Student: The target is a post-transcriptional regulator from Vagococcus, or possibly one domain of it: MREEFNWREKLKLNRKVKQKCKSFHENGYKTVKETDLWGYLLDYRWPRLESLTINEKIKDISVVTFNEFFDYQRIKAQTKAPNLFDWENMEDLL

The starting design is a minibinder of 65 residues: SMDDIRALIRAGVEEARQRGKYTEAEADQIRSELLDYVDGQEPSEEASTLAVIQNALAEILAKDN

The predicted pose of the binder on its target:
């Protein structure tokens, strides 16, 4: 379950995520999508860390490396690449 | 357009103020924060900007307590 943020926190975090995504693009990783970066933070990175304050989360976004993000994207694709499940059909059964 | 998003902000914040959820000063601050966010976005980011603003306004208007 993803953590909830109030609207002020969402504005601050989203601004930082956009900046990070642009930084990846400027460093040559032009296919990085903001939605994928959000998924990485909300579903993988932050749940594996001790509870962070909003300011700690903002700082954490700035230190995400492309390799960390790419390793998650690779693992996520490998989980779907065996494709024994259609994830959308499983969601429909629930 | 971005100007449509700014108009949405002004109307939504004024509605929240008129419902008694916020003082005039609080509404001014909220409006400034939302407009500053929009001003920091590129025109090509209009769809994502609209989604963020709509979510913020929904939360702002839902505050009754």
């Amino acid at each position: 379950m993803r953590e909830e943020f109030n609207w002020r926190e969402k504005l601050k975090l989203n601004r930082k995520v956009k900046q990070k995504c642009k930084s990846f693009h400027e460093n040559g990783y032009k296919t990085v999508k903001e939605t994928d970066l959000w998924g990485y933070l909300l579903d993988y990175r932050w749940p594996r860390l001790e509870s962070l304050t909003i300011n700690e989360k903002i700082k954490d976004i700035s230190v995400v490396t492309f390799n960390e993000f790419f390793d998650y994207q690779r693992i996520k694709a490998q989980t779907k690449a065996p494709n024994l499940f259609d994830w959308e059909n499983m969601e429909d059964l629930l | 357009s971005m100007d449509d998003i700014r108009a949405l902000i002004r109307a939504g914040v004024e509605e929240a103020r008129q419902r008694g959820k916020y003082t005039e000063a609080e509404a001014d601050q909220i409006r400034s924060e939302l407009l500053d966010y929009v001003d920091g976005q590129e025109p090509s980011e209009e769809a994502s900007t609209l989604a963020v603003i709509q979510n913020a306004l929904a939360e702002i208007l839902a505050k009754d307590n």

Where do they meet?

Tutor: At a mostly helical site comprising the target's Trp7, Arg8, Lys10, Leu11, Asn14, Arg15, Lys18 and Glu34, plus loop residues Phe5 and Asn6. The binder faces it with helices 2 and 3 and the loop between them. Every structure and binding effect here is computed, not measured. Each mutant is compared with the reference, the best design so far, and swaps are always in the binder.

Student: Glu59, in helix 3, lies against target Trp7 and hydrogen-bonds to its backbone. What does Glu59 to His do?

Tutor: It gives a predicted loss. His still touches Trp7, and binder Tyr37 picks up target Arg15, but the backbone bond disappears, which probably explains the cost.

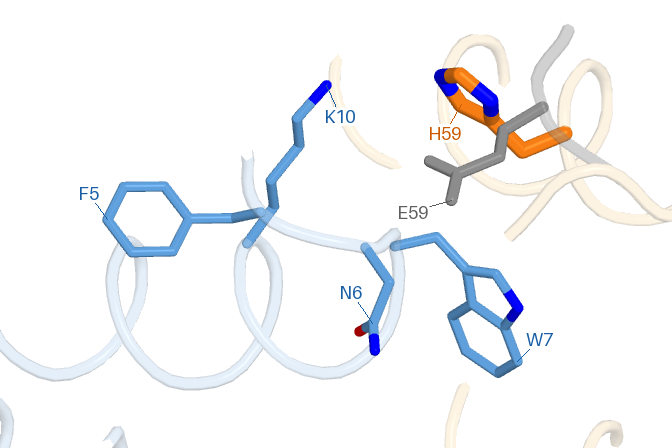
Glu59 to His near target Trp7 and Lys10, with the old side chain gray, the new one orange and target residues blue. Each close-up shows one of several predicted models, with close polar atoms joined by dashes; the text goes by what most predictions agree on, which may be fewer bonds.

Student: What about Leu34 to Asn with Glu59 to Gln? Leu34, in helix 2, also rests on target Trp7.

Tutor: That mutant scores far below the reference, with no reliable placement on the target. Losing a hydrophobic contact or a negative charge could each be responsible.

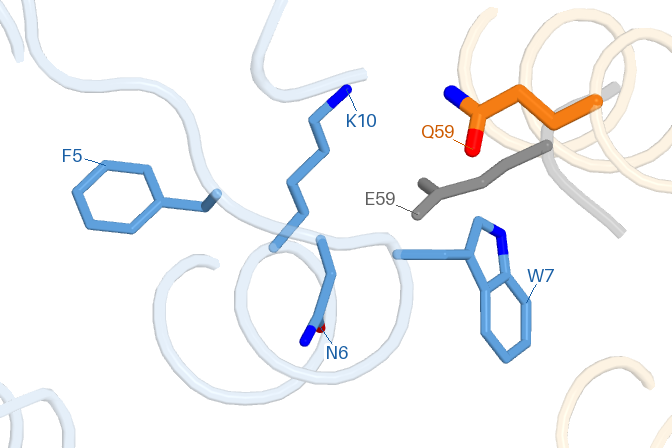
Glu59 to Gln beside target Asn6, Trp7 and Lys10.

Student: Ile60, in helix 3, is another neighbor of target Trp7. How does Ile60 to Tyr fare?

Tutor: The modelled interaction gets much weaker, and the binding position becomes uncertain. Tyr may be too bulky for the space beside the indole ring.

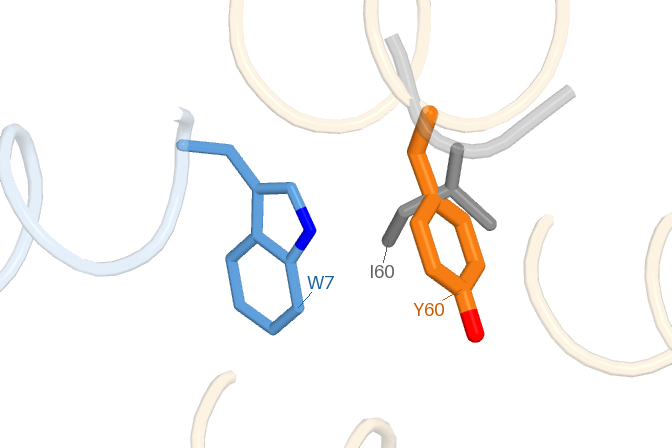
Ile60 to Tyr beside target Trp7.

Student: Glu33, in helix 2, touches target Trp7 and Arg8, forming a salt bridge with the latter. Suppose we combine Glu33 to Ala with Glu59 to Asp?

Tutor: That is a poorer predicted binder. Ala keeps only the Trp7 contact. The shorter Asp leaves Trp7 and pairs with target Lys10, which apparently cannot make up for what the two positions lose.

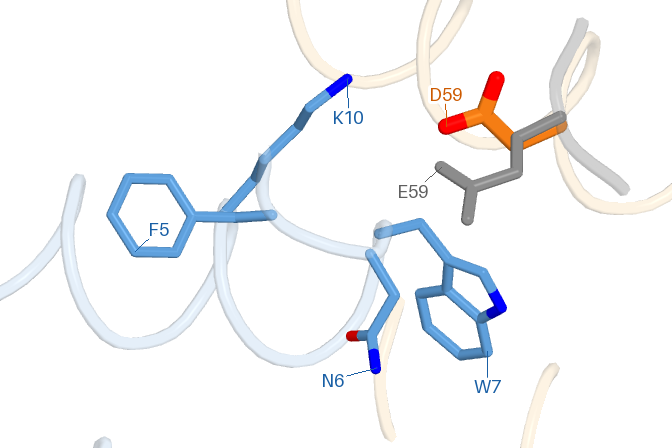
Glu59 to Asp with target Trp7 and Lys10.

Student: Loop residue Glu45 pairs with target Lys18 but lies near the like-charged target Glu34. What of Glu45 to Asp with Glu33 to Arg?

Tutor: A large predicted loss, without a dependable bound structure. Replacing the acidic partner of target Arg8 with another Arg could cause repulsion, though this pair doesn't isolate that.

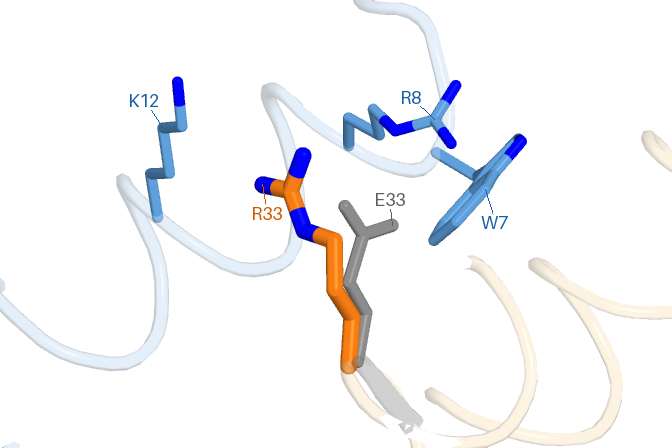
Glu33 to Arg, overlaid on the reference pose near target Trp7 and Arg8.

Student: Asp36, in helix 2, only grazes target Arg15. And Asp36 to Glu?

Tutor: The prediction is essentially unchanged. Glu makes no lasting target contact, so this position seems peripheral.

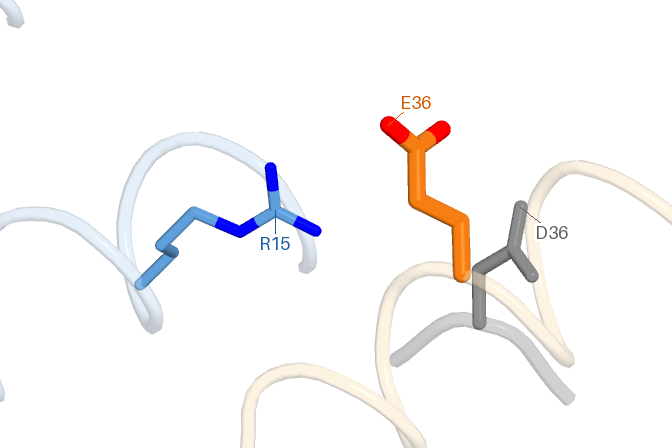
Asp36 to Glu near target Arg15.

Student: Take Glu42 to Leu, in the loop brushing target Lys22, with Glu59 to Phe, at target Trp7.

Tutor: They are expected to hurt badly, and no convincing complex emerges. Phe cannot make the backbone hydrogen bond, a plausible cause, but the pair also removes two acids facing a basic surface.

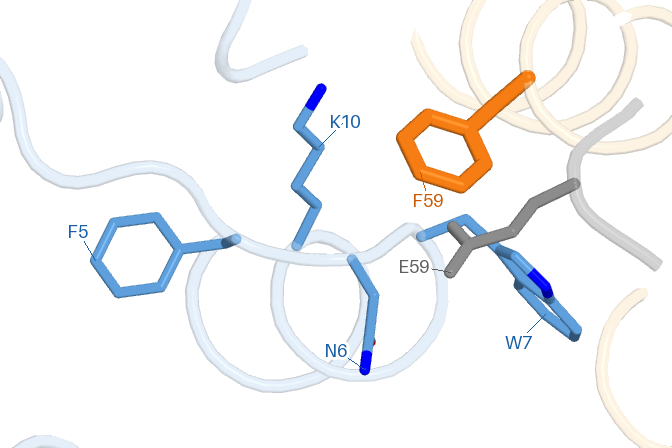
Glu59 to Phe with target Asn6, Trp7 and Lys10.

Student: In helix 3, Ser48 just reaches target Lys18, and Val52 just reaches target Leu11 and Asn14. What happens with Ser48 to Glu and Val52 to Thr?

Tutor: A predicted gain, and this mutant becomes the reference. Glu48 forms a salt bridge with Lys18, despite lying near target Glu34, while Thr52 remains marginal. The new bridge is the likelier contributor, though the swaps come together.

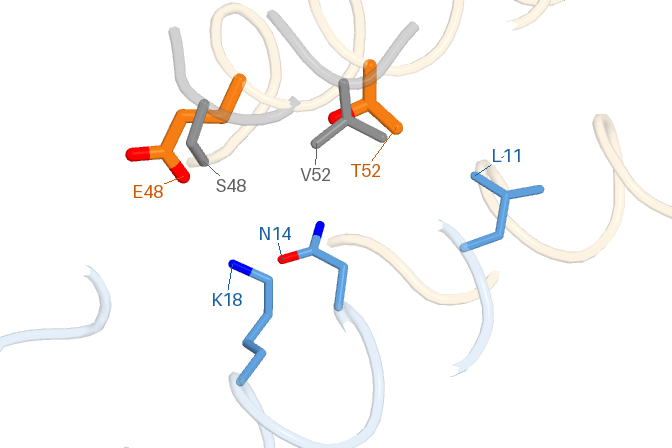
Ser48 to Glu and Val52 to Thr with target Leu11, Asn14 and Lys18.

Student: Glu45 now both leans on target Lys18 and pairs with it. How about Glu45 to Asp, plus Thr52 to Leu at that marginal contact?

Tutor: The modelled interaction gets stronger, so both swaps join the reference. Asp45 holds Lys18 without approaching target Glu34, and Leu52 sits against target Leu11, Asn14 and Leu94. Less repulsion and better filling may both help. This also points to Arg33 as the trouble in the earlier Asp45 mutant.

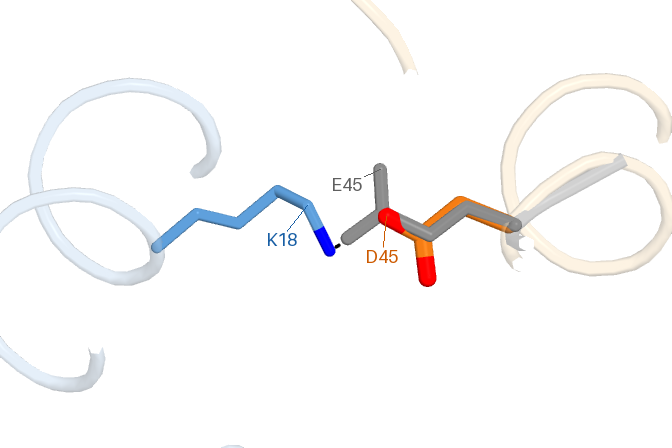
Glu45 to Asp at target Lys18, with the old binder overlaid on the new pose.

Student: Both Asp45 and Glu48 pair with target Lys18. What follows from Asp45 to Leu and Glu48 to Arg?

Tutor: A much poorer predicted binder. Leu45 has no stable contact, while Arg48 bridges to target Glu34 and touches target Leu94. Binder Tyr37 trades its hydrogen bond to target Asn14 for simple contact. The new bridge seems a poor exchange for leaving Lys18 without its acids.

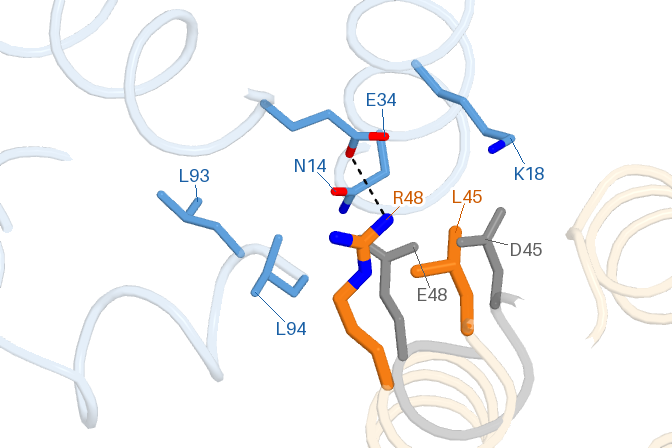
Asp45 to Leu and Glu48 to Arg with target Lys18, Glu34 and Leu94.

Student: What about Leu34 to Tyr alone, against target Trp7?

Tutor: It scores far below the reference, and its placement is unreliable. A broad, rigid ring probably fits badly here.

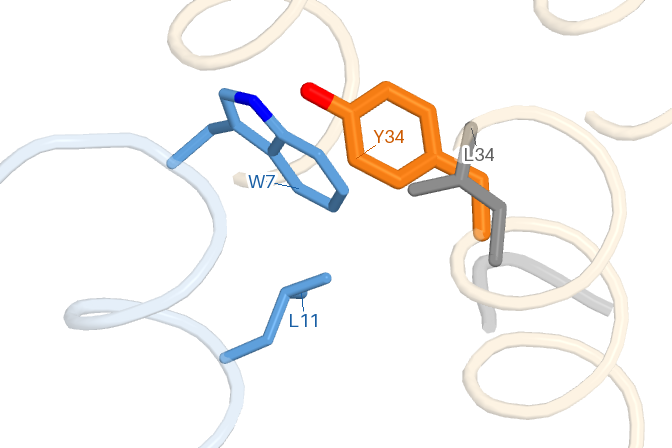
Leu34 to Tyr with target Trp7 and Leu11.

Student: And Leu34 to Lys, at the same contact?

Tutor: The predicted loss is large, again with no trustworthy complex. Lys likely puts a charge in a hydrophobic spot, on a target face that is already positive.

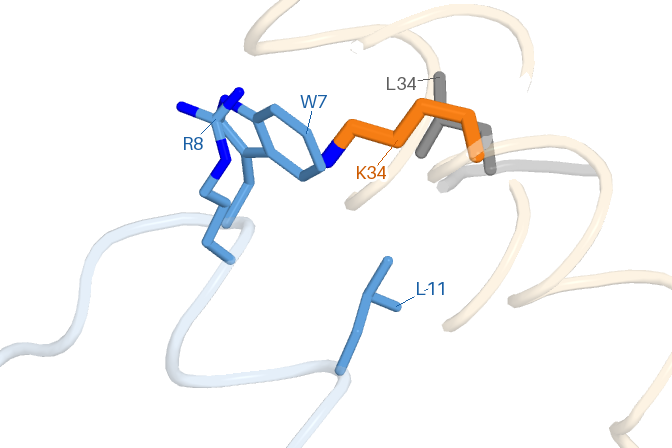
Leu34 to Lys, overlaid on the reference pose near target Trp7, Arg8 and Leu11.

Student: Tyr37, in helix 2, rests on target Leu11 and hydrogen-bonds to target Asn14. What of Tyr37 to Phe with Glu48 to Thr, at the bridge to target Lys18?

Tutor: The pair is expected to hurt. Phe touches target Leu11 and Arg15 but has no hydroxyl for Asn14. Thr loses the bridge and merely skims target Asn14 and Leu94. Either missing polar link could matter.

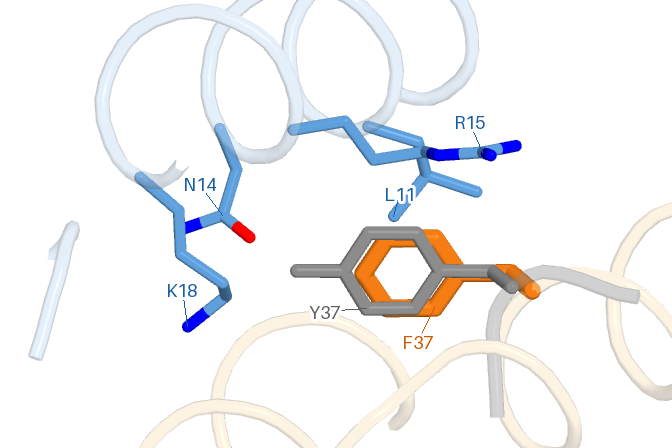
Tyr37 to Phe with target Leu11, Asn14 and Arg15.

Student: Consider Glu33 to Asn with Glu59 to Arg. Both glutamates touch target Trp7; Glu33 pairs with target Arg8, and in this reference Glu59 also pairs with target Lys10.

Tutor: The modelled interaction gets far weaker, leaving no clear binding position. Neither replacement can keep its salt bridge, and Arg59 may repel Lys10.

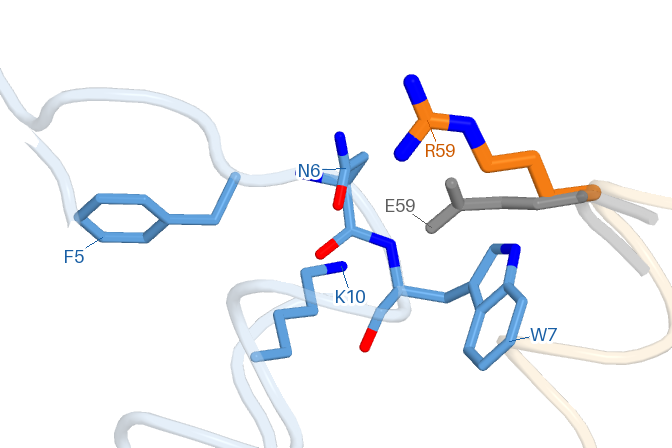
Glu59 to Arg, overlaid on the reference pose near target Trp7 and Lys10.

Student: What if Glu33 to Ala, at target Trp7 and Arg8, accompanies Leu52 to Val, at target Leu11, Asn14 and Leu94?

Tutor: That scores below the reference. Ala retains Trp7 but loses Arg8, and Val hardly reaches Leu11 and Asn14. Both shorter side chains give up contacts, so they may share the cost.

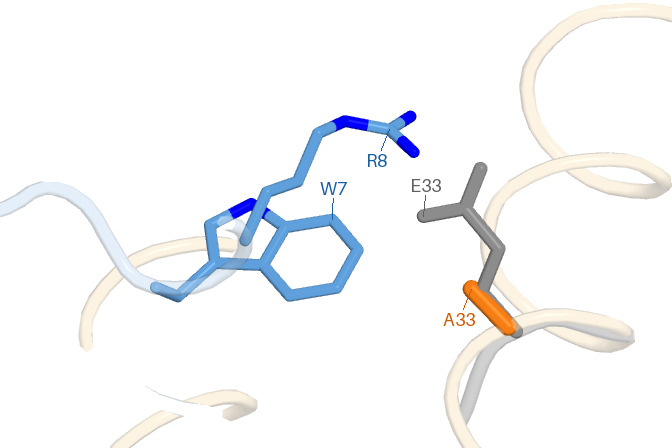
Glu33 to Ala with target Trp7 and Arg8.

Student: Ile30, in helix 2, lies against target Trp7. How does Ile30 to Arg come out?

Tutor: As a large predicted loss. Arg still touches Trp7 but brings positive charge near target Arg8, and binder Glu33 no longer nestles against either residue. Repulsion and disturbed packing are plausible causes.

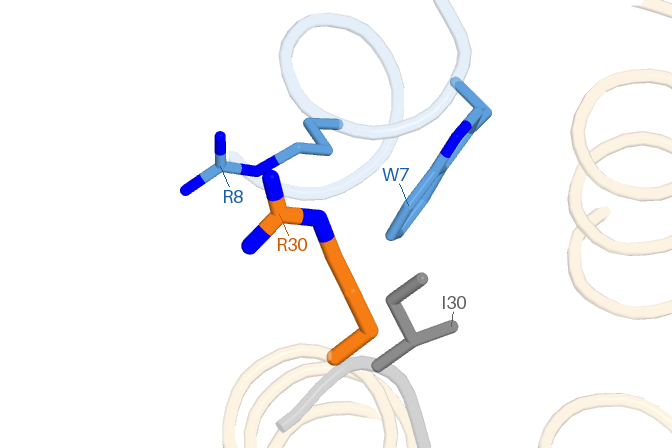
Ile30 to Arg with target Trp7 and Arg8.

Student: Then what about Ile30 to Glu at that contact, with Gln29 to Asn? Gln29, also in helix 2, grazes target Arg8.

Tutor: This is a far poorer predicted binder. Glu30 touches target Trp7 and even bridges to Arg8, while Asn29 makes no persistent contact. With both charges faring badly, position 30 probably needs hydrophobic character, although Asn29 may contribute here.

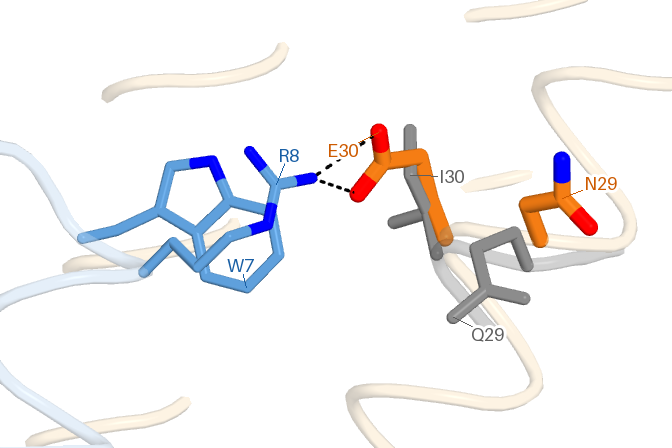
Ile30 to Glu and Gln29 to Asn with target Trp7 and Arg8.

Student: How do Glu33 to Lys and Leu34 to Val fare? Both old residues touch target Trp7, and Glu33 pairs with target Arg8.

Tutor: They are expected to hurt greatly, and the complex cannot be placed with confidence. Lys could repel Arg8, and the short, branched Val may fall short of Trp7.

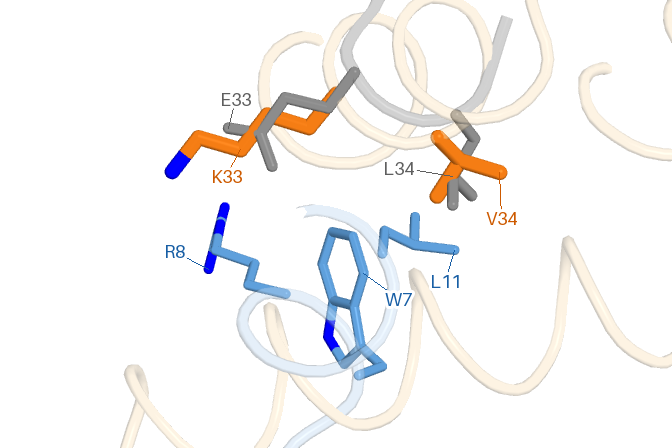
Glu33 to Lys and Leu34 to Val, overlaid on the reference pose near target Trp7, Arg8 and Leu11.

Student: And Leu34 to Met, beside target Trp7?

Tutor: It scores above the reference and is carried forward. Met touches Trp7 just as Leu does, so the contacts don't explain the gain. Perhaps its flexible, hydrophobic chain fits the ring more closely than the other residues tried.

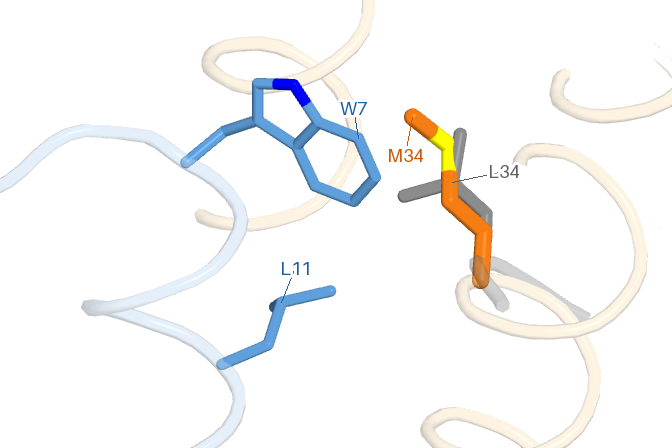
Leu34 to Met with target Trp7 and Leu11.

Student: Which design comes out best overall?

Tutor: That one, which carries Leu34 to Met, Glu45 to Asp, Ser48 to Glu and Val52 to Leu. It is a far better predicted binder than the start, with a confidently modelled interface: SMDDIRALIRAGVEEARQRGKYTEAEADQIRSEMLDYVDGQEPSDEAETLALIQNALAEILAKDN

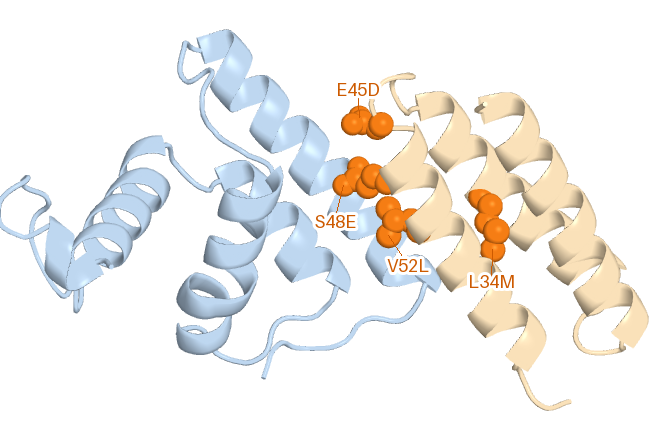
The final complex, with the target pale blue, the binder pale orange and side chains that differ from the start as orange spheres.

Student: So what does this target want from a binder?

Tutor: The predictions favor a close hydrophobic fit around target Trp7, supplied by binder Ile30, Met34, Ala56 and Ile60. Beside that, they favor Leu52 against target Leu11 and Asn14, and Tyr37, whose ring meets target Leu11 and Arg15 while its hydroxyl bonds to Asn14.

They also favor acids around this core: binder Glu33 for target Arg8, Glu59 for the backbone of target Trp7, and Asp45 and Glu48 for target Lys18. Binder Gln41 adds contact with Lys18, and binder Asn55 hydrogen-bonds to target Lys10. Much of the support for these preferences comes from paired swaps, so individual contributions are uncertain.

The predictions disfavor charges at binder position 30, Lys at 34, Tyr at 34 or 60, and replacing those acids with neutral or basic residues. They give little reason to chase a new salt bridge at the expense of hydrophobic packing or an existing polar link.